# Fitting a helical minibinder to NADH-quinone oxidoreductase subunit C

The starting design is a 66-residue minibinder that lays two helices against NADH-quinone oxidoreductase subunit C from Bacteroidota. All structures and binding effects here come from computation, not experiment.

Target sequence: MITNDIVLLLKTKFTEHVIVQVDENASPKAIVIEAANLLDVCKELHANEKTYFDMLSCITGLDNGPEAGTMEVVYNLYSIPYEISLMIRVVISRKDPEVSSVTEVWKTADWLEREIYDMFGIWFTGHPDMRRILMPADWEGYPLRKDYQQQEYYRGIKVEY

Starting binder: DKKKEKFKIFKKIFKNRFKIQYFQFKEQVEDDIKNGNFSYKRFLKIIKAFIKSIKEAFKQLFKELQ

The binder's first helix runs along a helical part of the target that includes W111, L112 and E115. Its second helix crosses the target's strands near M55, S57 and Y78. Each design mutates the running best binder, initially the starting design, and is compared with it.

## Charged contacts

Binder R17 forms a salt bridge with target E115, hydrogen-bonds to the I59 backbone and touches C58. Does R17→H tend to improve or spoil binding?

Prediction: It tends to spoil it. Histidine touches target L112 and hydrogen-bonds to E115, but the salt bridge and backbone bond disappear. A shorter, mostly neutral side chain probably cannot replace arginine's reach and charge.

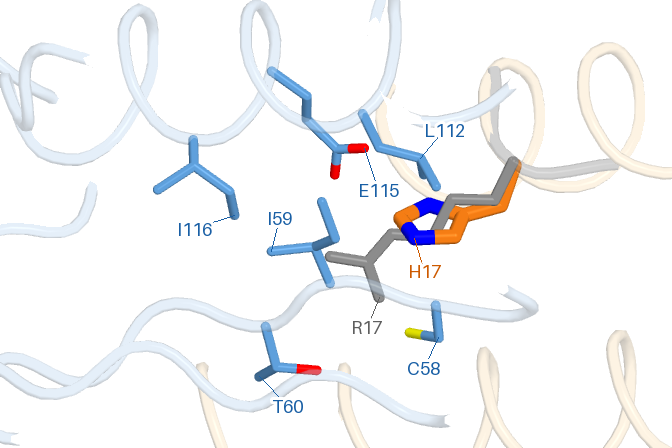
R17→H, with the old side chain in gray, the new in orange, and target residues including I59, L112 and E115 in blue. These views use one predicted model apiece and draw its polar contacts as dashes; the description keeps to bonds found in a majority of the models.

Binder E27 pairs with the positive charge of target K107. Does binding get worse or better with E27→Q?

Prediction: Most likely neither. Glutamine makes no lasting target contact, suggesting that this salt bridge contributes little. E27 stays.

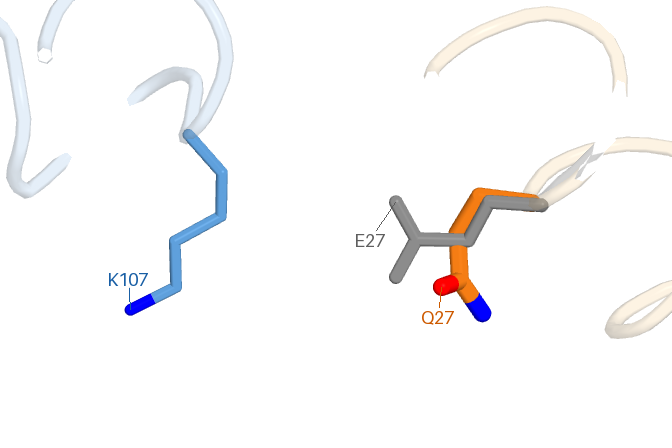
E27→Q beside target K107.

Binder K45 hydrogen-bonds to the target's P81 backbone and lies against E83, while binder E56 hydrogen-bonds to target N76. With K45→Y and E56→S, would the complex be more or less stable?

Prediction: Much less stable. Tyrosine still touches target E83 but loses the backbone bond, and serine bonds to N76 without packing against it. Removing a positive charge near E83 may also hurt, though the two mutations' effects cannot be separated.

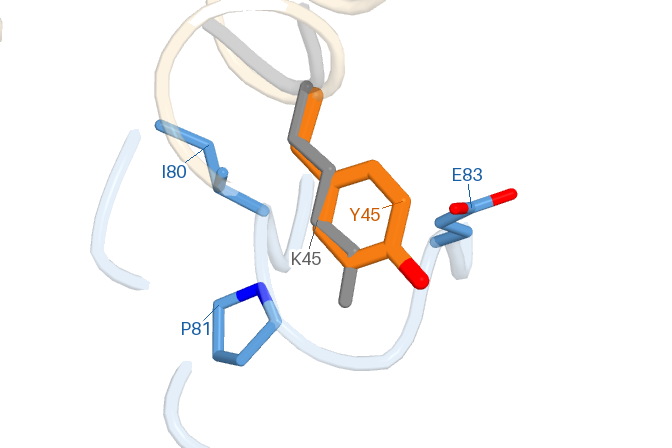
K45→Y with target I80, P81 and E83.

## Around the target's W111

Binder N16 hydrogen-bonds to target E115 and touches L134; binder Q24 rests against target M55 and T108. Do N16→F and Q24→D together tend to improve or spoil binding?

Prediction: They seem to do neither. Phenylalanine spreads over target W111, E115, I133 and L134, while aspartate keeps only T108. The added packing may be offset by losing the E115 hydrogen bond and binder K19's contact with W111. The pair is not kept.

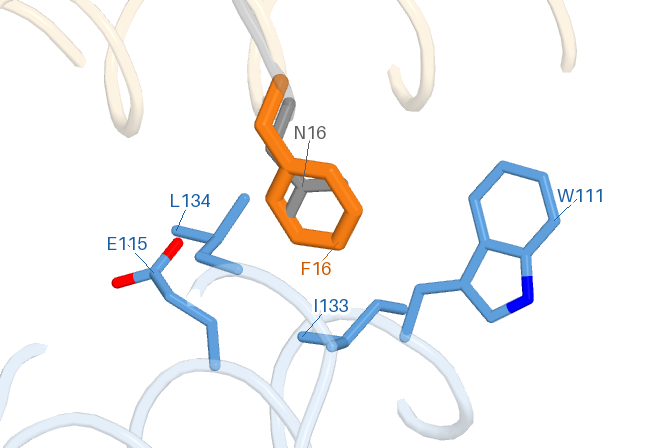
N16→F among target W111, E115, I133 and L134.

Binder I20 nestles against target T108, W111 and L112. Does binding get worse or better with I20→F?

Prediction: Far worse, most likely. The ring meets the same residues, but binder K12, R17 and Q21 lose contacts. It may be too bulky to let the helix settle as before.

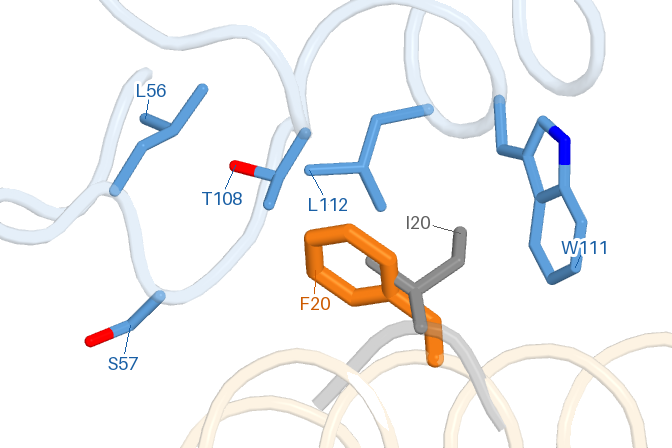
I20→F near target T108, W111 and L112.

## The target's strands and the binder's ends

Binder S53 sits against target S57. If S53→L went into the binder, would the complex be more or less stable?

Prediction: Much less stable. Leucine reaches target M55, S57 and Y78, yet binder A49 loses target M55 and I80, and binder Q60 loses target T60. The larger side chain probably props the helix away from the strands, gaining contacts at its neighbors' expense.

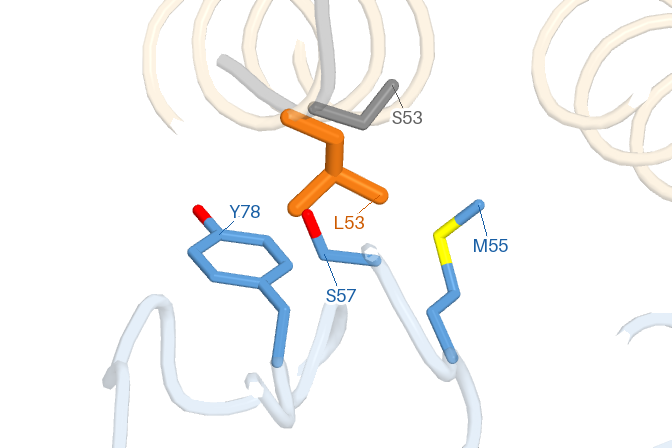
S53→L with target M55, S57 and Y78.

Binder K2 has no lasting target contact, and binder Q66 only grazes target K146. Do K2→F and Q66→W tend to improve or spoil binding?

Prediction: They tend to spoil it. Neither ring finds a steady partner, and binder K12 and Q21 lose contacts. The cause is unclear, but the added hydrophobic surface apparently brings no useful packing.

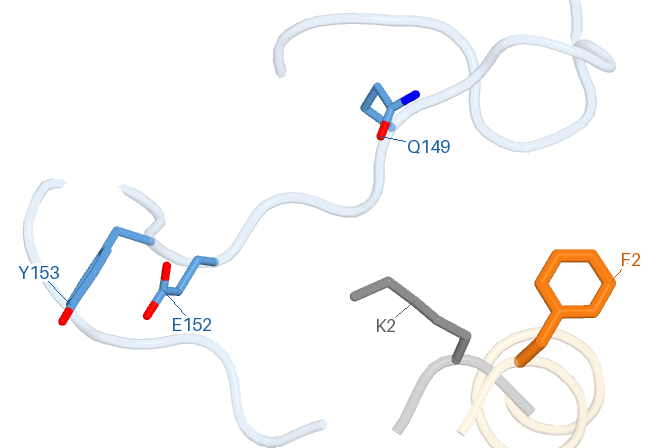
K2→F with target Q149, E152 and Y153.

Binder Q21 hydrogen-bonds to the target backbone at L56 and S57. Does binding get worse or better with Q21→Y?

Prediction: Far worse, most likely. Tyrosine keeps the S57 bond but not the L56 bond, and binder R17, A49 and L65 lose contacts. The L56 bond also vanishes in the neutral N16→F and Q24→D design, so the ring's bulk is the likelier explanation.

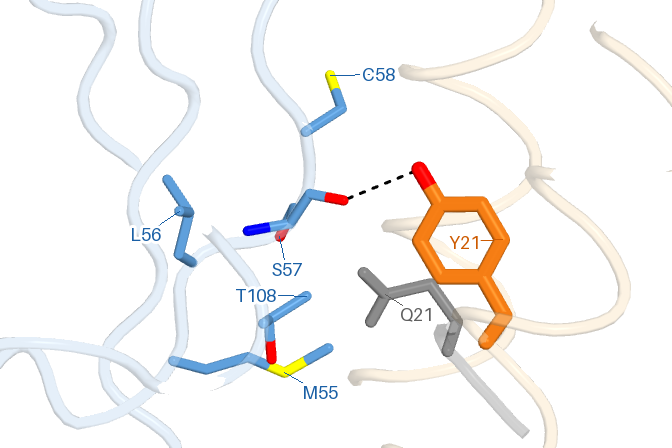
Q21→Y beside target M55, L56, S57 and C58.

## Near the target's M119 and L144

Binder I13 lies against target E115, M119 and L134, whereas binder K2 has no steady partner. With K2→S and I13→T, would the complex be more or less stable?

Prediction: Less stable. Serine just brushes target Q150, threonine keeps only E115, and binder N16 loses its contacts. A smaller, more polar residue at position 13 probably covers this hydrophobic patch poorly, although that mutation is not tested alone.

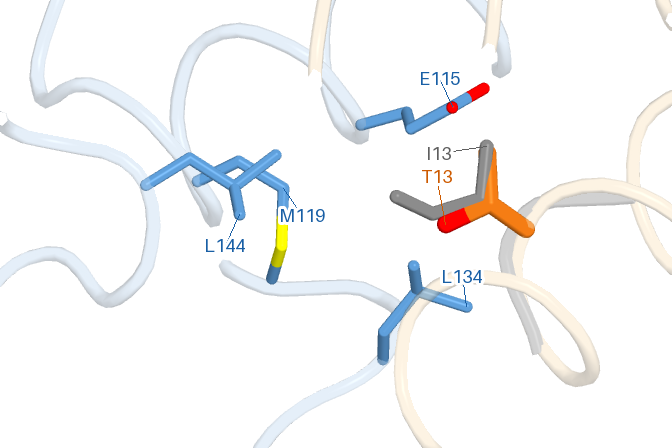
I13→T with target E115, M119, L134 and L144.

Binder I9 touches target L144. Does I9→H tend to improve or spoil binding?

Prediction: It seems to do neither. Histidine moves to target M135 and P143 while binder K6 picks up L144, plausibly an even exchange. I9 stays.

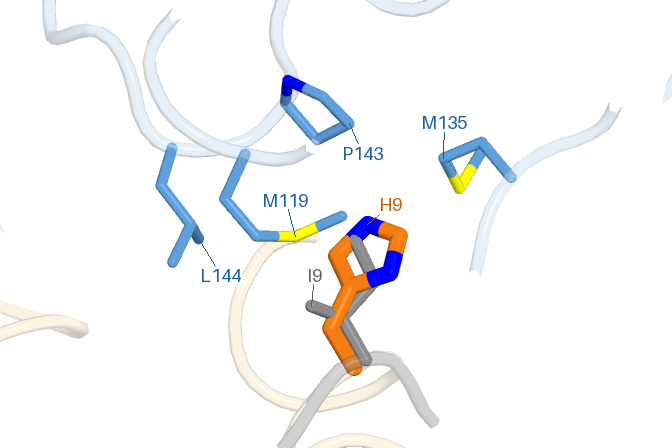
I9→H near target M135, P143 and L144.

## Along the second helix

Binder E64 touches target T60 and F120 and hydrogen-bonds to the G61 backbone, but lies near the target's similarly charged E115. Does binding get worse or better with E64→D?

Prediction: Worse, most likely. Aspartate only skims target T60, and binder L65 loses target L144. The charge is unchanged, so glutamate's extra length appears to matter.

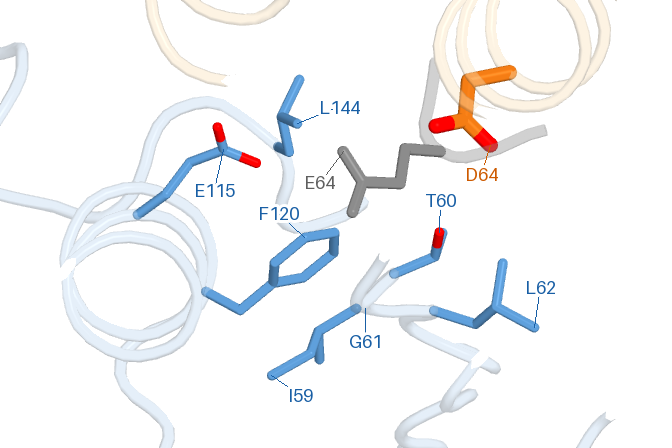
E64→D with target T60, G61, E115 and F120.

Binder A57 makes only glancing contact with target C58. With A57→L, would the complex be more or less stable?

Prediction: About equally stable. Leucine finds no steady target contact, so it may point where there is room but nothing to gain. A57 stays.

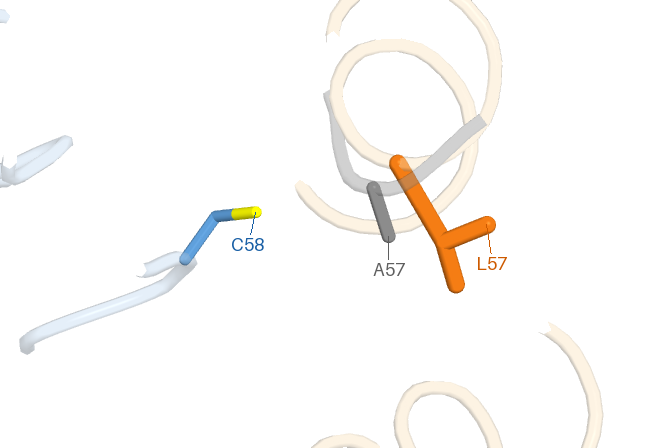
A57→L near target C58.

Binder A49 fits against target M55, Y78 and I80. Does A49→M tend to improve or spoil binding?

Prediction: It tends to spoil it badly. Methionine keeps target M55 and Y78 but loses I80. Although this patch is hydrophobic, the helix probably approaches too closely to accommodate much more than a methyl group.

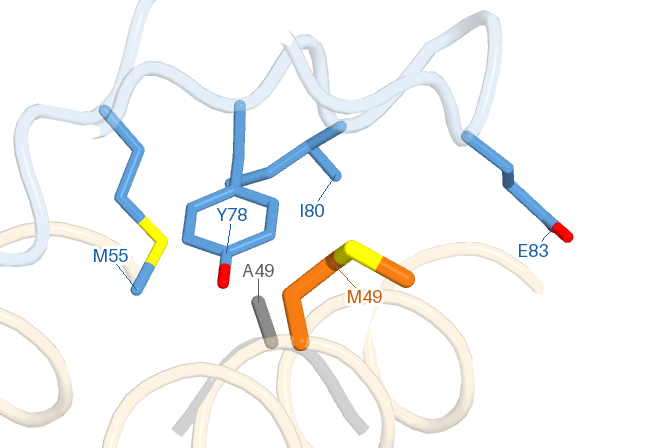
A49→M among target M55, Y78, I80 and E83.

## Across the target's helices and strands

Binder Q24 touches target M55 and T108. Does binding get worse or better with Q24→D alone?

Prediction: Better, most likely, and this design becomes the running best. Aspartate keeps only T108, and binder R17 loses target C58, so the contacts do not explain the gain. Longer-range attraction to target K107 is one possibility. The result also suggests that N16→F cancels this benefit in the earlier pairing.

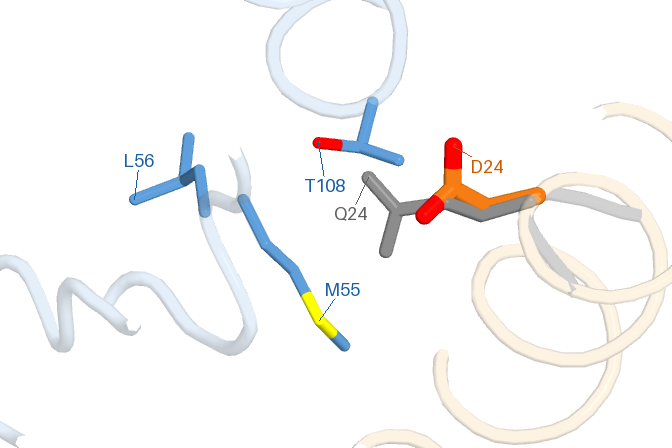
Q24→D with target M55, L56 and T108.

With D24 carried forward, binder I13 still meets target E115, M119 and L134, and binder A49 meets target M55, Y78 and I80. Would I13→V and A49→I make the complex more or less stable?

Prediction: Much less stable. Both positions keep their partners, but binder K45 loses its bond to the target's P81 backbone, and binder K48 its salt bridge to target E83. Crowding at position 49 would agree with A49→M, though valine may contribute too.

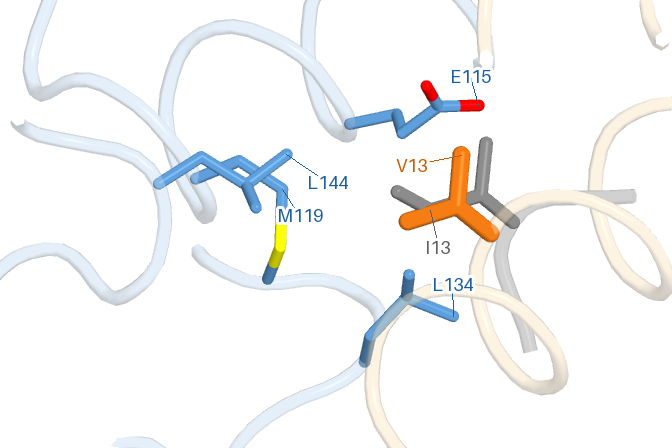
I13→V beside target E115, M119, L134 and L144.

Binder Q60 rests on target C58 and T60, and binder I13 on target E115, M119 and L134. Do I13→M and Q60→M tend to improve or spoil binding?

Prediction: They seem to do neither. Both methionines keep those partners, and binder M13 adds target L144, while binder K8 loses target Y161. Flexible hydrophobic side chains appear to be tolerated here, but the pair is not kept.

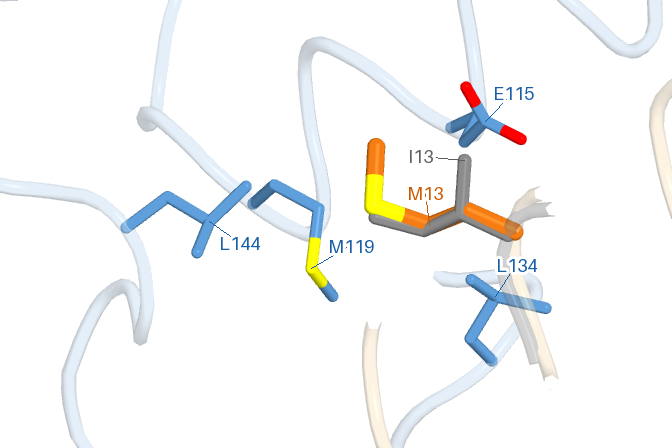
I13→M among target E115, M119, L134 and L144.

Binder K2 still lacks a steady partner, and binder I20 meets target T108, W111 and L112. Does binding get worse or better with K2→R and I20→V?

Prediction: Better, most likely, and both mutations join the running best. Arginine hydrogen-bonds to the backbone of target P143, a residue that binder I9 now also touches. Valine keeps isoleucine's partners with less bulk, while binder E64 trades its hydrogen bond to target G61 for packing. The new anchor, an easier fit at position 20, or both could explain the gain.

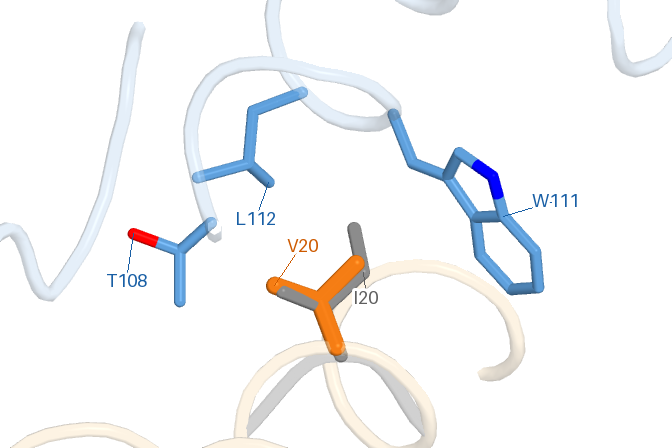
I20→V against target T108, W111 and L112.

## The whole interface

The best design overall carries K2→R, I20→V and Q24→D, and is predicted to bind far better than the starting design.

Final binder: DRKKEKFKIFKKIFKNRFKVQYFDFKEQVEDDIKNGNFSYKRFLKIIKAFIKSIKEAFKQLFKELQ

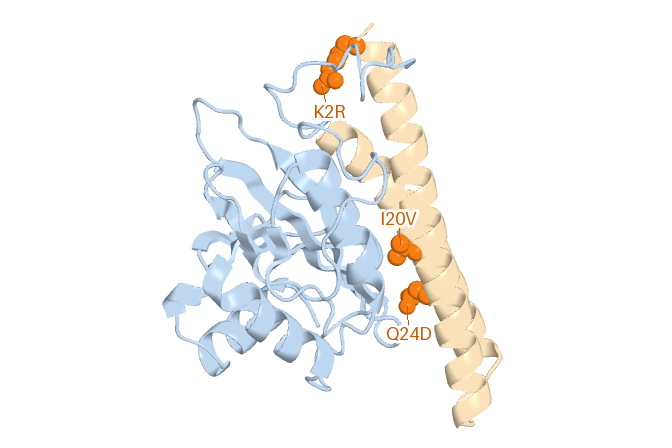
The final complex, with the target in pale blue, the binder in pale orange and the side chains changed by K2→R, I20→V and Q24→D as orange spheres.

On the binder's first helix, the predictions favor arginine at 17 to reach target E115 and the I59 backbone, and glutamine at 21 to meet the target backbone at L56 and S57. They favor a hydrophobic residue at 13 over target M119 and L134, a compact aliphatic one at 20 beside target W111, and aspartate at 24. Arginine at 2 and valine at 20 are supported only as a pair.

On the second helix, they favor small residues at 49 and 53, where the binder lies close to the target's strands, and glutamate's full reach at 64. Keeping binder K45 and E56 is also favored, though their separate roles are unresolved. Above all, the predictions argue against extra bulk at positions 20, 21, 49 and 53, and against shortening the side chains at 17 and 64.